# Mutating a minibinder against a 4VR domain protein

The target is a 4-vinyl reductase (4VR) domain-containing protein from Nitrososphaerota.

Target sequence: MYRSTLSVNGEIAKELLALAREKNMTLFSLTNQILETAILLMKMGVDFQGLRNLVGVMKILRDVDAVVIPSDFLDKLILELYKNNAKDLQNAFKQIGIELAEYFKLEAMDIEKLVSLAQTLSNFFPLKRVSLRRLNHTTYELSAVGVGGRIESTTCVYYFVEGVLEKYGLEIQDKTISKGLINVKFSEKF

Starting binder: REIDLSHPEERKAFDEIVRIARAVLEAERDSGGGSSLGFLYFLQSLSKLYQKALAEVEEEERRQ

The two are predicted to dock like this:
């Protein structure tokens, strides 16, 4: 075993030492494990912004006590509820979006940051993609793929997105909804 | 993981879950003040209960 010397910011070194004490580890052991893990993630394509975004995503998931719901169950449940209560269900999803946006804003003050977090999260779901494109200084286009296995489910996701966008002070100009695909154009309110 | 609605016991369990979810959704609509995060957590709880019911059906079928 051989060792090498690396220089780090003094405040980071303080935090490493405090964390090593908390976890009952040597500074050497903790630093190596952190660096090895980060190097593996970067070799898998996770950049520095992705690593920082992961912290934000994890904070949000913990704050809302998120759990995974099987998509097949959710799709079938939504389909049945849609038959007689479609508007009620759409409103419920929109309100969920409005309420969850309070937690999102703690980690993402604007929509560009929020979509950056969503893109990081989507890396763990190979069939899902989210993108945001600025059309001009006030107008954006959001695209989401792989969202919902039935048109009813995708429509519910749209209303969730509508609720989030409204909470961020954004006004929807146009939308396209098809099975698993949402495209939304929106702008800053004046 | 997939739900087999052609299976009588899975269909029965799923239909009961739909009935309960609809009742909660309509109560949220009628009250105007319910927490929609509460509805989301309720759906998550129902999904877990249904998954447990599916596992029990599959285990019983293996014994036969």
């Amino acid at each position: 075993m051989y060792r090498s010397t690396l220089s780090v910011n003094g405040e980071i070194a303080k935090e490493l030492l405090a964390l090593a004490r908390e976890k009952n580890m040597t500074l050497f052991s903790l630093t190596n494990q952190i660096l090895e893990t980060a190097i593996l993630l970067m070799k898998m394509g996770v950049d520095f912004q992705g690593l920082r975004n992961l912290v934000g995503v994890m904070k949000i998931l913990r704050d809302v006590d998120a759990v995974v719901i099987p998509s097949d169950f959710l799709d079938k449940l939504i389909l049945e509820l849609y038959k007689n209560n479609a508007k009620d269900l759409q409103n419920a999803f929109k309100q969920i979006g409005i309420e969850l946006a309070e937690y999102f804003k703690l980690e993402a003050m604007d929509i560009e940051k929020l979509v950056s977090l969503a893109q990081t999260l989507s890396n763990f779901f190979p069939l899902k993609r989210v993108s945001l494109r600025r059309l001009n200084h006030t107008t954006y286009e959001l695209s989401a793929v792989g969202v919902g296995g039935r048109i009813e489910s995708t429509t519910c996701v749209y209303y969730f997105v509508e609720g989030v966008l409204e909470k961020y002070g954004l006004e929807i100009q146009d939308k396209t909804i098809s099975k698993g695909l949402i495209n939304v154009k929106f702008s800053e309110k004046f | 993981r997939e739900i087999d609605l052609s299976h009588p016991e899975e269909r029965k369990a799923f239909d009961e879950i739909v009935r309960i979810a609809r009742a909660v959704l309509e109560a949220e609509r009628d009250s105007g003040g319910g927490s929609s995060l509460g509805f989301l957590y309720f759906l998550q709880s129902l999904s877990k209960l249904y998954q447990k019911a599916l596992a029990e059906v599959e285990e019983e079928e293996r014994r036969q």

All structures and binding effects here were computed, and confirming them would take experiments.

## 1. Leucine at 29

With leucine in place of the binder's Arg29, predicted affinity decreased relative to the parent, the best design so far. Arg29, on the first helix, had formed a salt bridge with the target's Asp88. The mutant could not be placed reliably, but leucine has no charge to offer that partner, a likely reason for the loss.

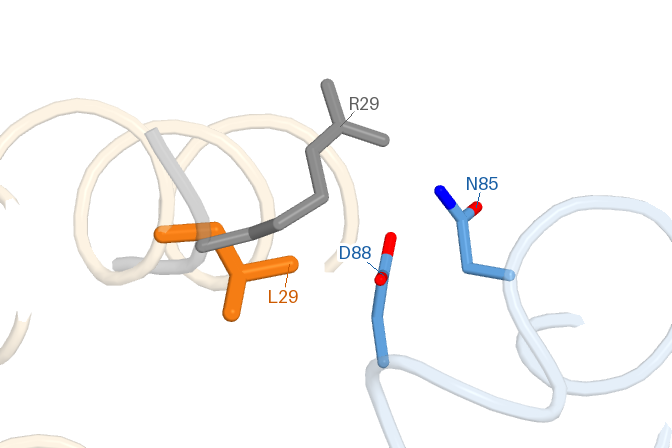
Leucine (orange) in place of Arg29 (gray), with target residues Asn85 and Asp88 (blue). Dashes in these pictures mark polar contacts in a single prediction; only those that persist from model to model count as bonds in the text.

## 2. Aspartate at 26

Aspartate in place of Glu26 was expected to make a weaker binder. The first-helix glutamate had hydrogen-bonded to the target's Asn85. The mutant's position was uncertain, though aspartate, with the same charge and one carbon less, may have fallen short of that partner.

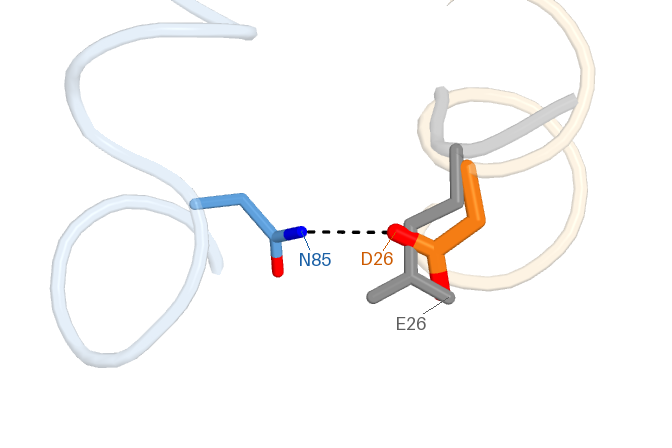
Aspartate in place of Glu26, beside the target's Asn85.

## 3. Asparagine at 29, valine at 36

A mutant with asparagine in place of Arg29 and valine in place of Ser36 was predicted to bind more weakly. Ser36, in the loop before the second helix, had rested against the target's Gln95 and Ile96, its backbone bonded to Glu99. No dependable complex emerged. Removing the charge opposite Asp88 may have hurt again, but valine's share was unknown.

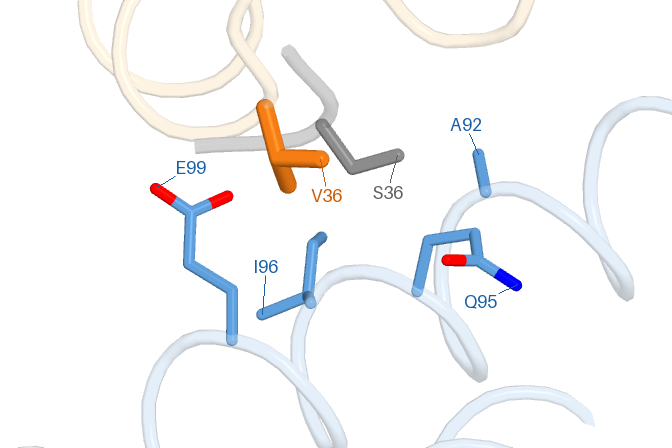
Valine in place of Ser36, near the target's Ala92, Gln95, Ile96 and Glu99.

## 4. Serine at 21, glutamate at 48

Serine in place of Ala21 and glutamate in place of Lys48 left predicted affinity about level. Serine, also small, kept the first helix's contact with the target's Leu81. On the second helix, Lys48 had only grazed the target's Val67, and glutamate found no lasting partner. The parent stayed.

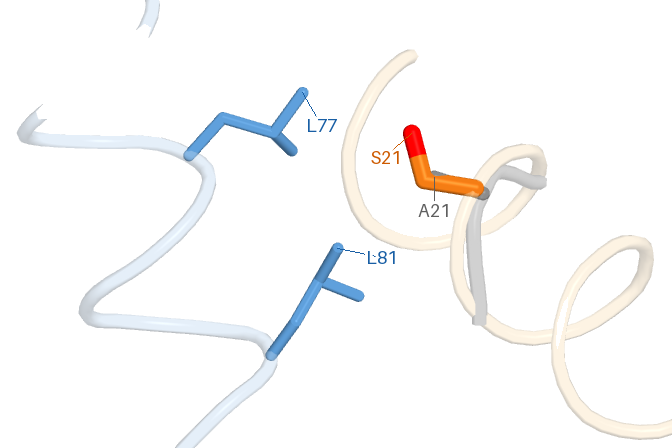
Serine in place of Ala21, near the target's Leu77 and Leu81.

## 5. Leucine at 14

Predicted affinity fell with leucine in place of Phe14. This first-helix ring had lain against the target's Phe73, Lys76, Leu77 and Glu80. The new contacts were unresolved, but a shorter, branched side chain perhaps suited that broad patch poorly.

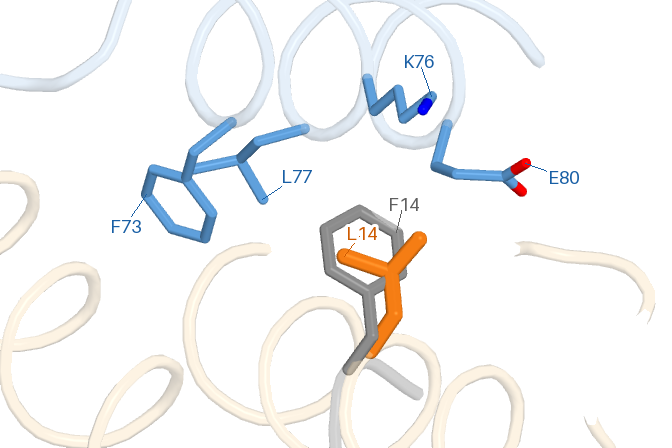
Leucine in place of Phe14, with the target's Phe73, Lys76, Leu77 and Glu80.

## 6. Tyrosine at 25, phenylalanine at 43

Tyrosine in place of Leu25, together with phenylalanine in place of Leu43, was expected to give a far weaker binder. Leu25 had nestled against the target's Asn85, Asp88 and Leu89, while Leu43, on the second helix, had brushed Phe73 and Leu77. Either ring might have crowded the interface, though no trustworthy arrangement was found to show it.

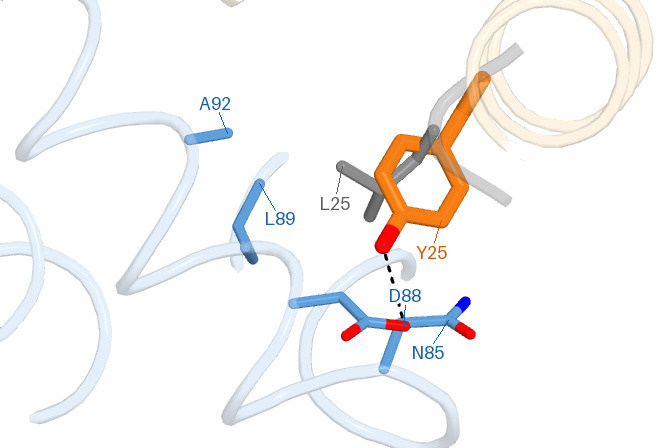
Tyrosine in place of Leu25, near the target's Asn85, Asp88, Leu89 and Ala92.

## 7. Aspartate at 14

With aspartate in place of Phe14, the binder was predicted to bind much more weakly. Its placement was unreliable, but the chemistry suggested a mismatch: a short, charged group where a ring had covered the target's Phe73 and Leu77, close to the like charge of Glu80.

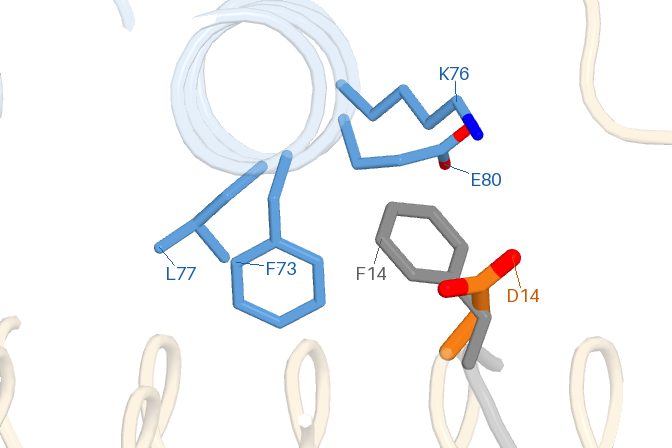
Aspartate in place of Phe14, with the target's Phe73, Lys76, Leu77 and Glu80.

## 8. Methionine at 14

Methionine in place of Phe14 made little difference to predicted affinity. It retained only the contact with the target's Phe73, while the binder's Arg11 gained a salt bridge to Glu80. That bridge may have compensated, and flexible, nonpolar methionine may have fitted more easily than leucine or aspartate. Phenylalanine was kept.

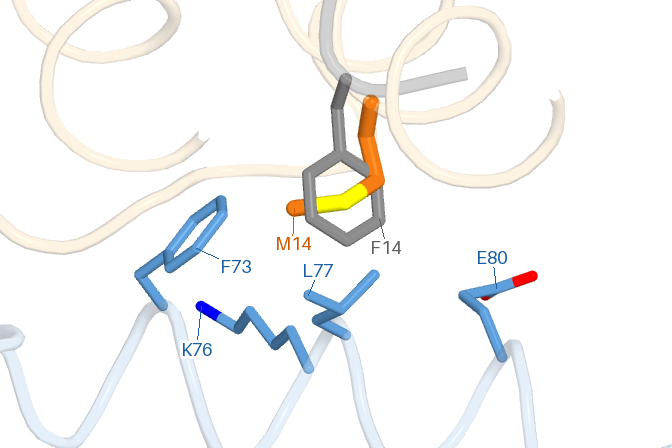
Methionine in place of Phe14, with the target's Phe73, Lys76, Leu77 and Glu80.

## 9. Tyrosine at 36

With tyrosine in place of Ser36, predicted affinity increased. The loop residue kept its backbone bond to the target's Glu99 and its contact with Gln95, and traded Ile96 for Ala92. The binder's Leu40 and Tyr41 also reached the target's Val67. The broad ring plausibly covered more of the target's helix than serine could. This mutant became the parent.

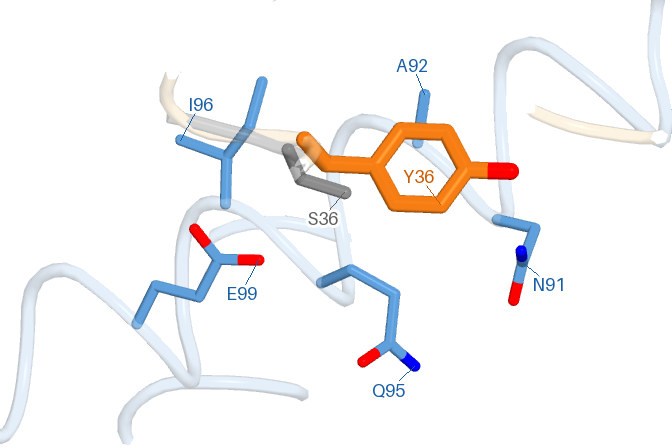
Tyrosine in place of Ser36, near the target's Asn91, Ala92, Gln95, Ile96 and Glu99.

## 10. Phenylalanine at 22

Phenylalanine in place of Arg22 lowered predicted affinity sharply. From the first helix, arginine had hydrogen-bonded to the target's Asn85 and the backbone of Glu80. The mutant's binding mode remained unclear, but phenylalanine's ring cannot donate such bonds, which probably mattered at this polar spot.

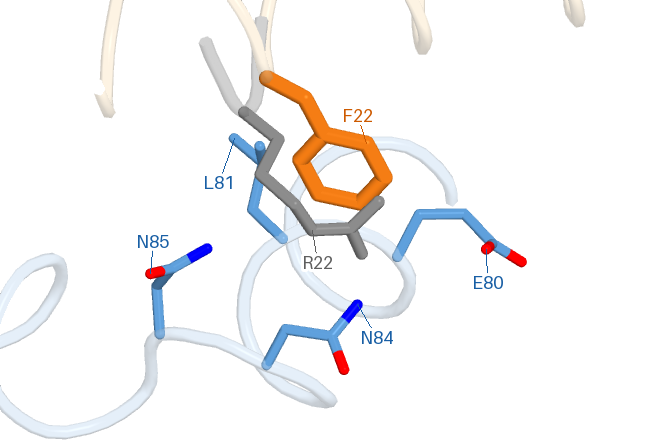
Phenylalanine in place of Arg22, near the target's Glu80, Leu81, Asn84 and Asn85.

## 11. Lysine at 2

Lysine in place of Glu2 was predicted to bind about as tightly as the parent and was not adopted. Both residues, in the binder's opening loop, only skimmed the target's Asp72, perhaps too loosely for reversing the charge to matter.

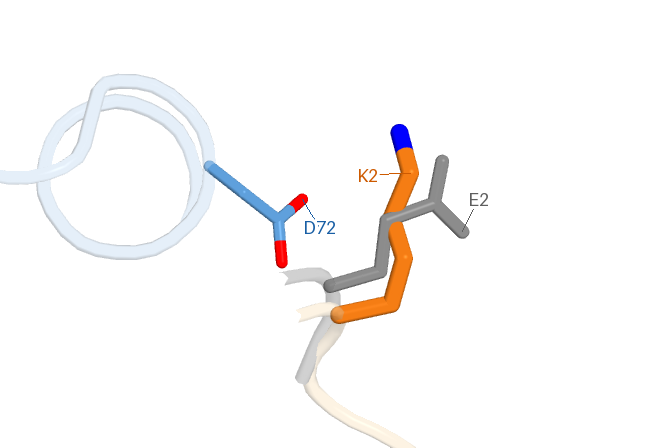
Lysine in place of Glu2, near the target's Asp72.

## 12. Phenylalanine at 3

Phenylalanine in place of Ile3 was expected to make a stronger binder. Isoleucine had touched the target's Asp72, Phe73 and Lys76, with backbone bonds to Asp72 and Lys76. Phenylalanine kept only Phe73. Elsewhere the binder's Phe14 regained the target's Glu80, Phe39 regained Leu89 and Tyr36 reached Asn91, although the backbone bonds to Glu99 disappeared. Ring-to-ring packing may have helped, but the contacts did not clearly explain the gain. The mutation was carried forward.

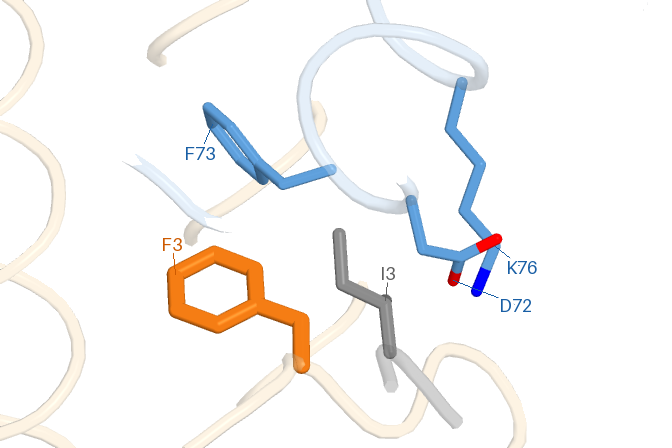
Phenylalanine in place of Ile3, with the target's Asp72, Phe73 and Lys76.

## 13. Lysine at 3, methionine at 25

Lysine in place of Phe3 and methionine in place of Leu25 produced a large decrease in predicted affinity. The complex was too uncertain to interpret. Lysine removed the ring beside the target's Phe73, and methionine changed the shape facing Asn85, Asp88 and Leu89, so either could have been responsible.

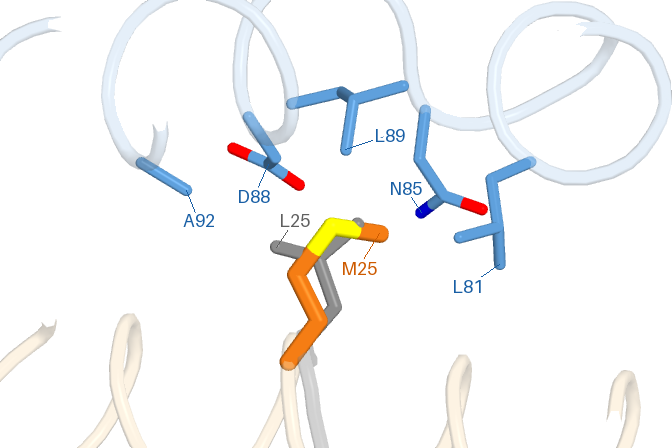
Methionine in place of Leu25, near the target's Leu81, Asn85, Asp88, Leu89 and Ala92.

## 14. Isoleucine at 9, arginine at 37

The mutant with isoleucine in place of Glu9 and arginine in place of Leu37 was predicted to bind more tightly. Position 9, on the first helix, had no persistent target contact before or after. At the start of the second helix, arginine kept leucine's packing against the target's Glu99 and added a salt bridge to it. That pairing was chemically sensible, but neither mutation was tested alone. Both entered the parent.

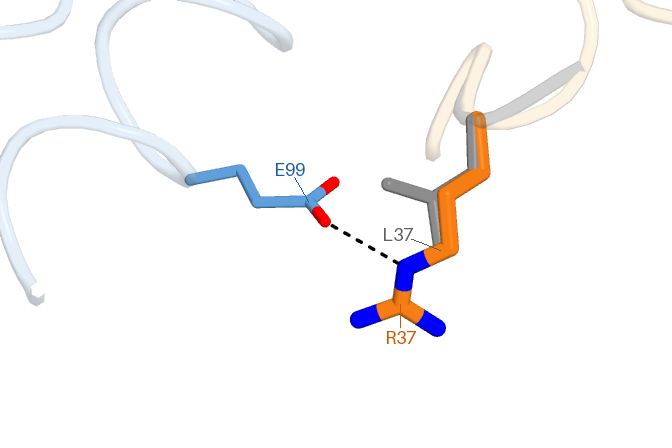
Arginine in place of Leu37, beside the target's Glu99.

## 15. Proline at 20

Predicted affinity barely moved with proline in place of Ile20. Neither residue held on to the target, though the binder's Phe14 lost the target's Phe73 and Lys76, and its Glu2 gained a salt bridge to Lys83. Proline tends to disrupt helices, so the tolerance was hard to explain. The parent was unchanged.

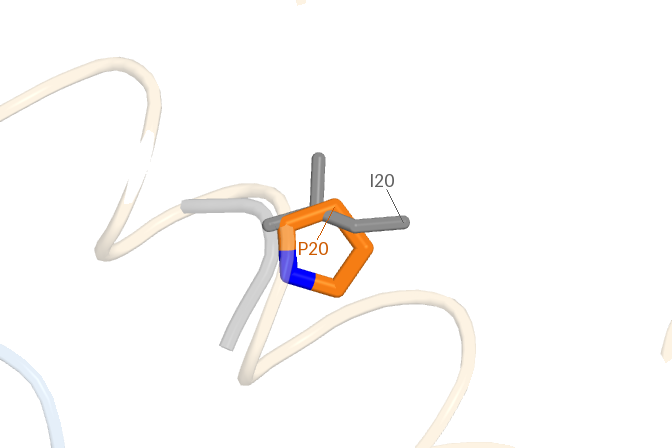
Proline in place of Ile20, with no target residue close enough to draw.

## 16. Alanine at 3, glutamine at 29

With alanine in place of Phe3 and glutamine in place of Arg29, the design was expected to be a much weaker binder. Alanine lost the target's Phe73 and only grazed Lys76. Glutamine still touched Asp88 but made no salt bridge, and the binder's Glu26 lost its hydrogen bond to Asn85. Both mutations plausibly contributed.

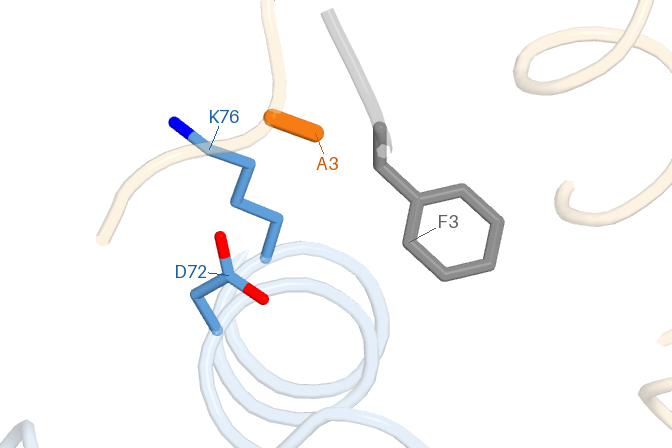
Alanine in place of Phe3, with the old binder laid onto the new pose, near the target's Asp72 and Lys76.

## 17. Isoleucine at 3, histidine at 34

Isoleucine in place of Phe3, with histidine in place of Gly34, left predicted affinity essentially unchanged. Isoleucine held the target's Phe73 and recovered its packing and backbone bond with Lys76. Histidine, like glycine, hardly reached Gln95, but the neighboring binder residue Gly33 gained a backbone bond to the target's Asn91. This may have offset losing the ring, or phenylalanine's advantage may have depended on context. The parent stayed.

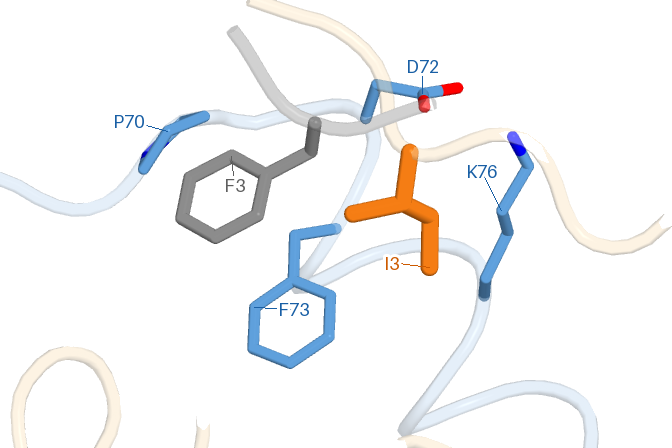
Isoleucine in place of Phe3, with the target's Pro70, Asp72, Phe73 and Lys76.

## What the predictions favored

The best design came from mutant 14 and carried Phe3, Ile9, Tyr36 and Arg37. It was predicted to bind far more tightly than the starting binder, with a confidently modelled interface.

Final binder: REFDLSHPIERKAFDEIVRIARAVLEAERDSGGGSYRGFLYFLQSLSKLYQKALAEVEEEERRQ

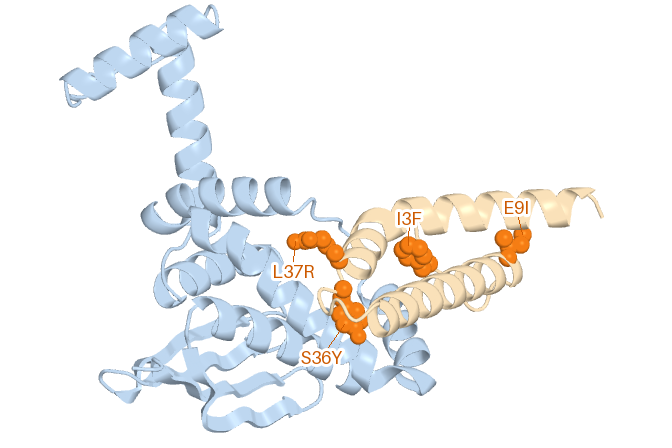
The final complex, with the target in pale blue, the binder in pale orange and side chains that differ from the start as orange spheres.

The predictions favored substantial nonpolar side chains around the target's Phe73 and Leu77: phenylalanine at binder positions 3 and 14, with methionine tolerated at 14. Tyrosine suited position 36, against the target's Asn91, Ala92 and Gln95. Leucine at 25 remained the safest choice, though its replacements were never tested alone.

At the polar sites, the models favored long side chains with matching partners: the binder's Arg22 and Glu26 for the target's Asn85, Arg29 for Asp88 and, less certainly, Arg37 for Glu99. They argued against leucine or aspartate at 14, phenylalanine at 22, shortening Glu26 and removing the positive charge at 29.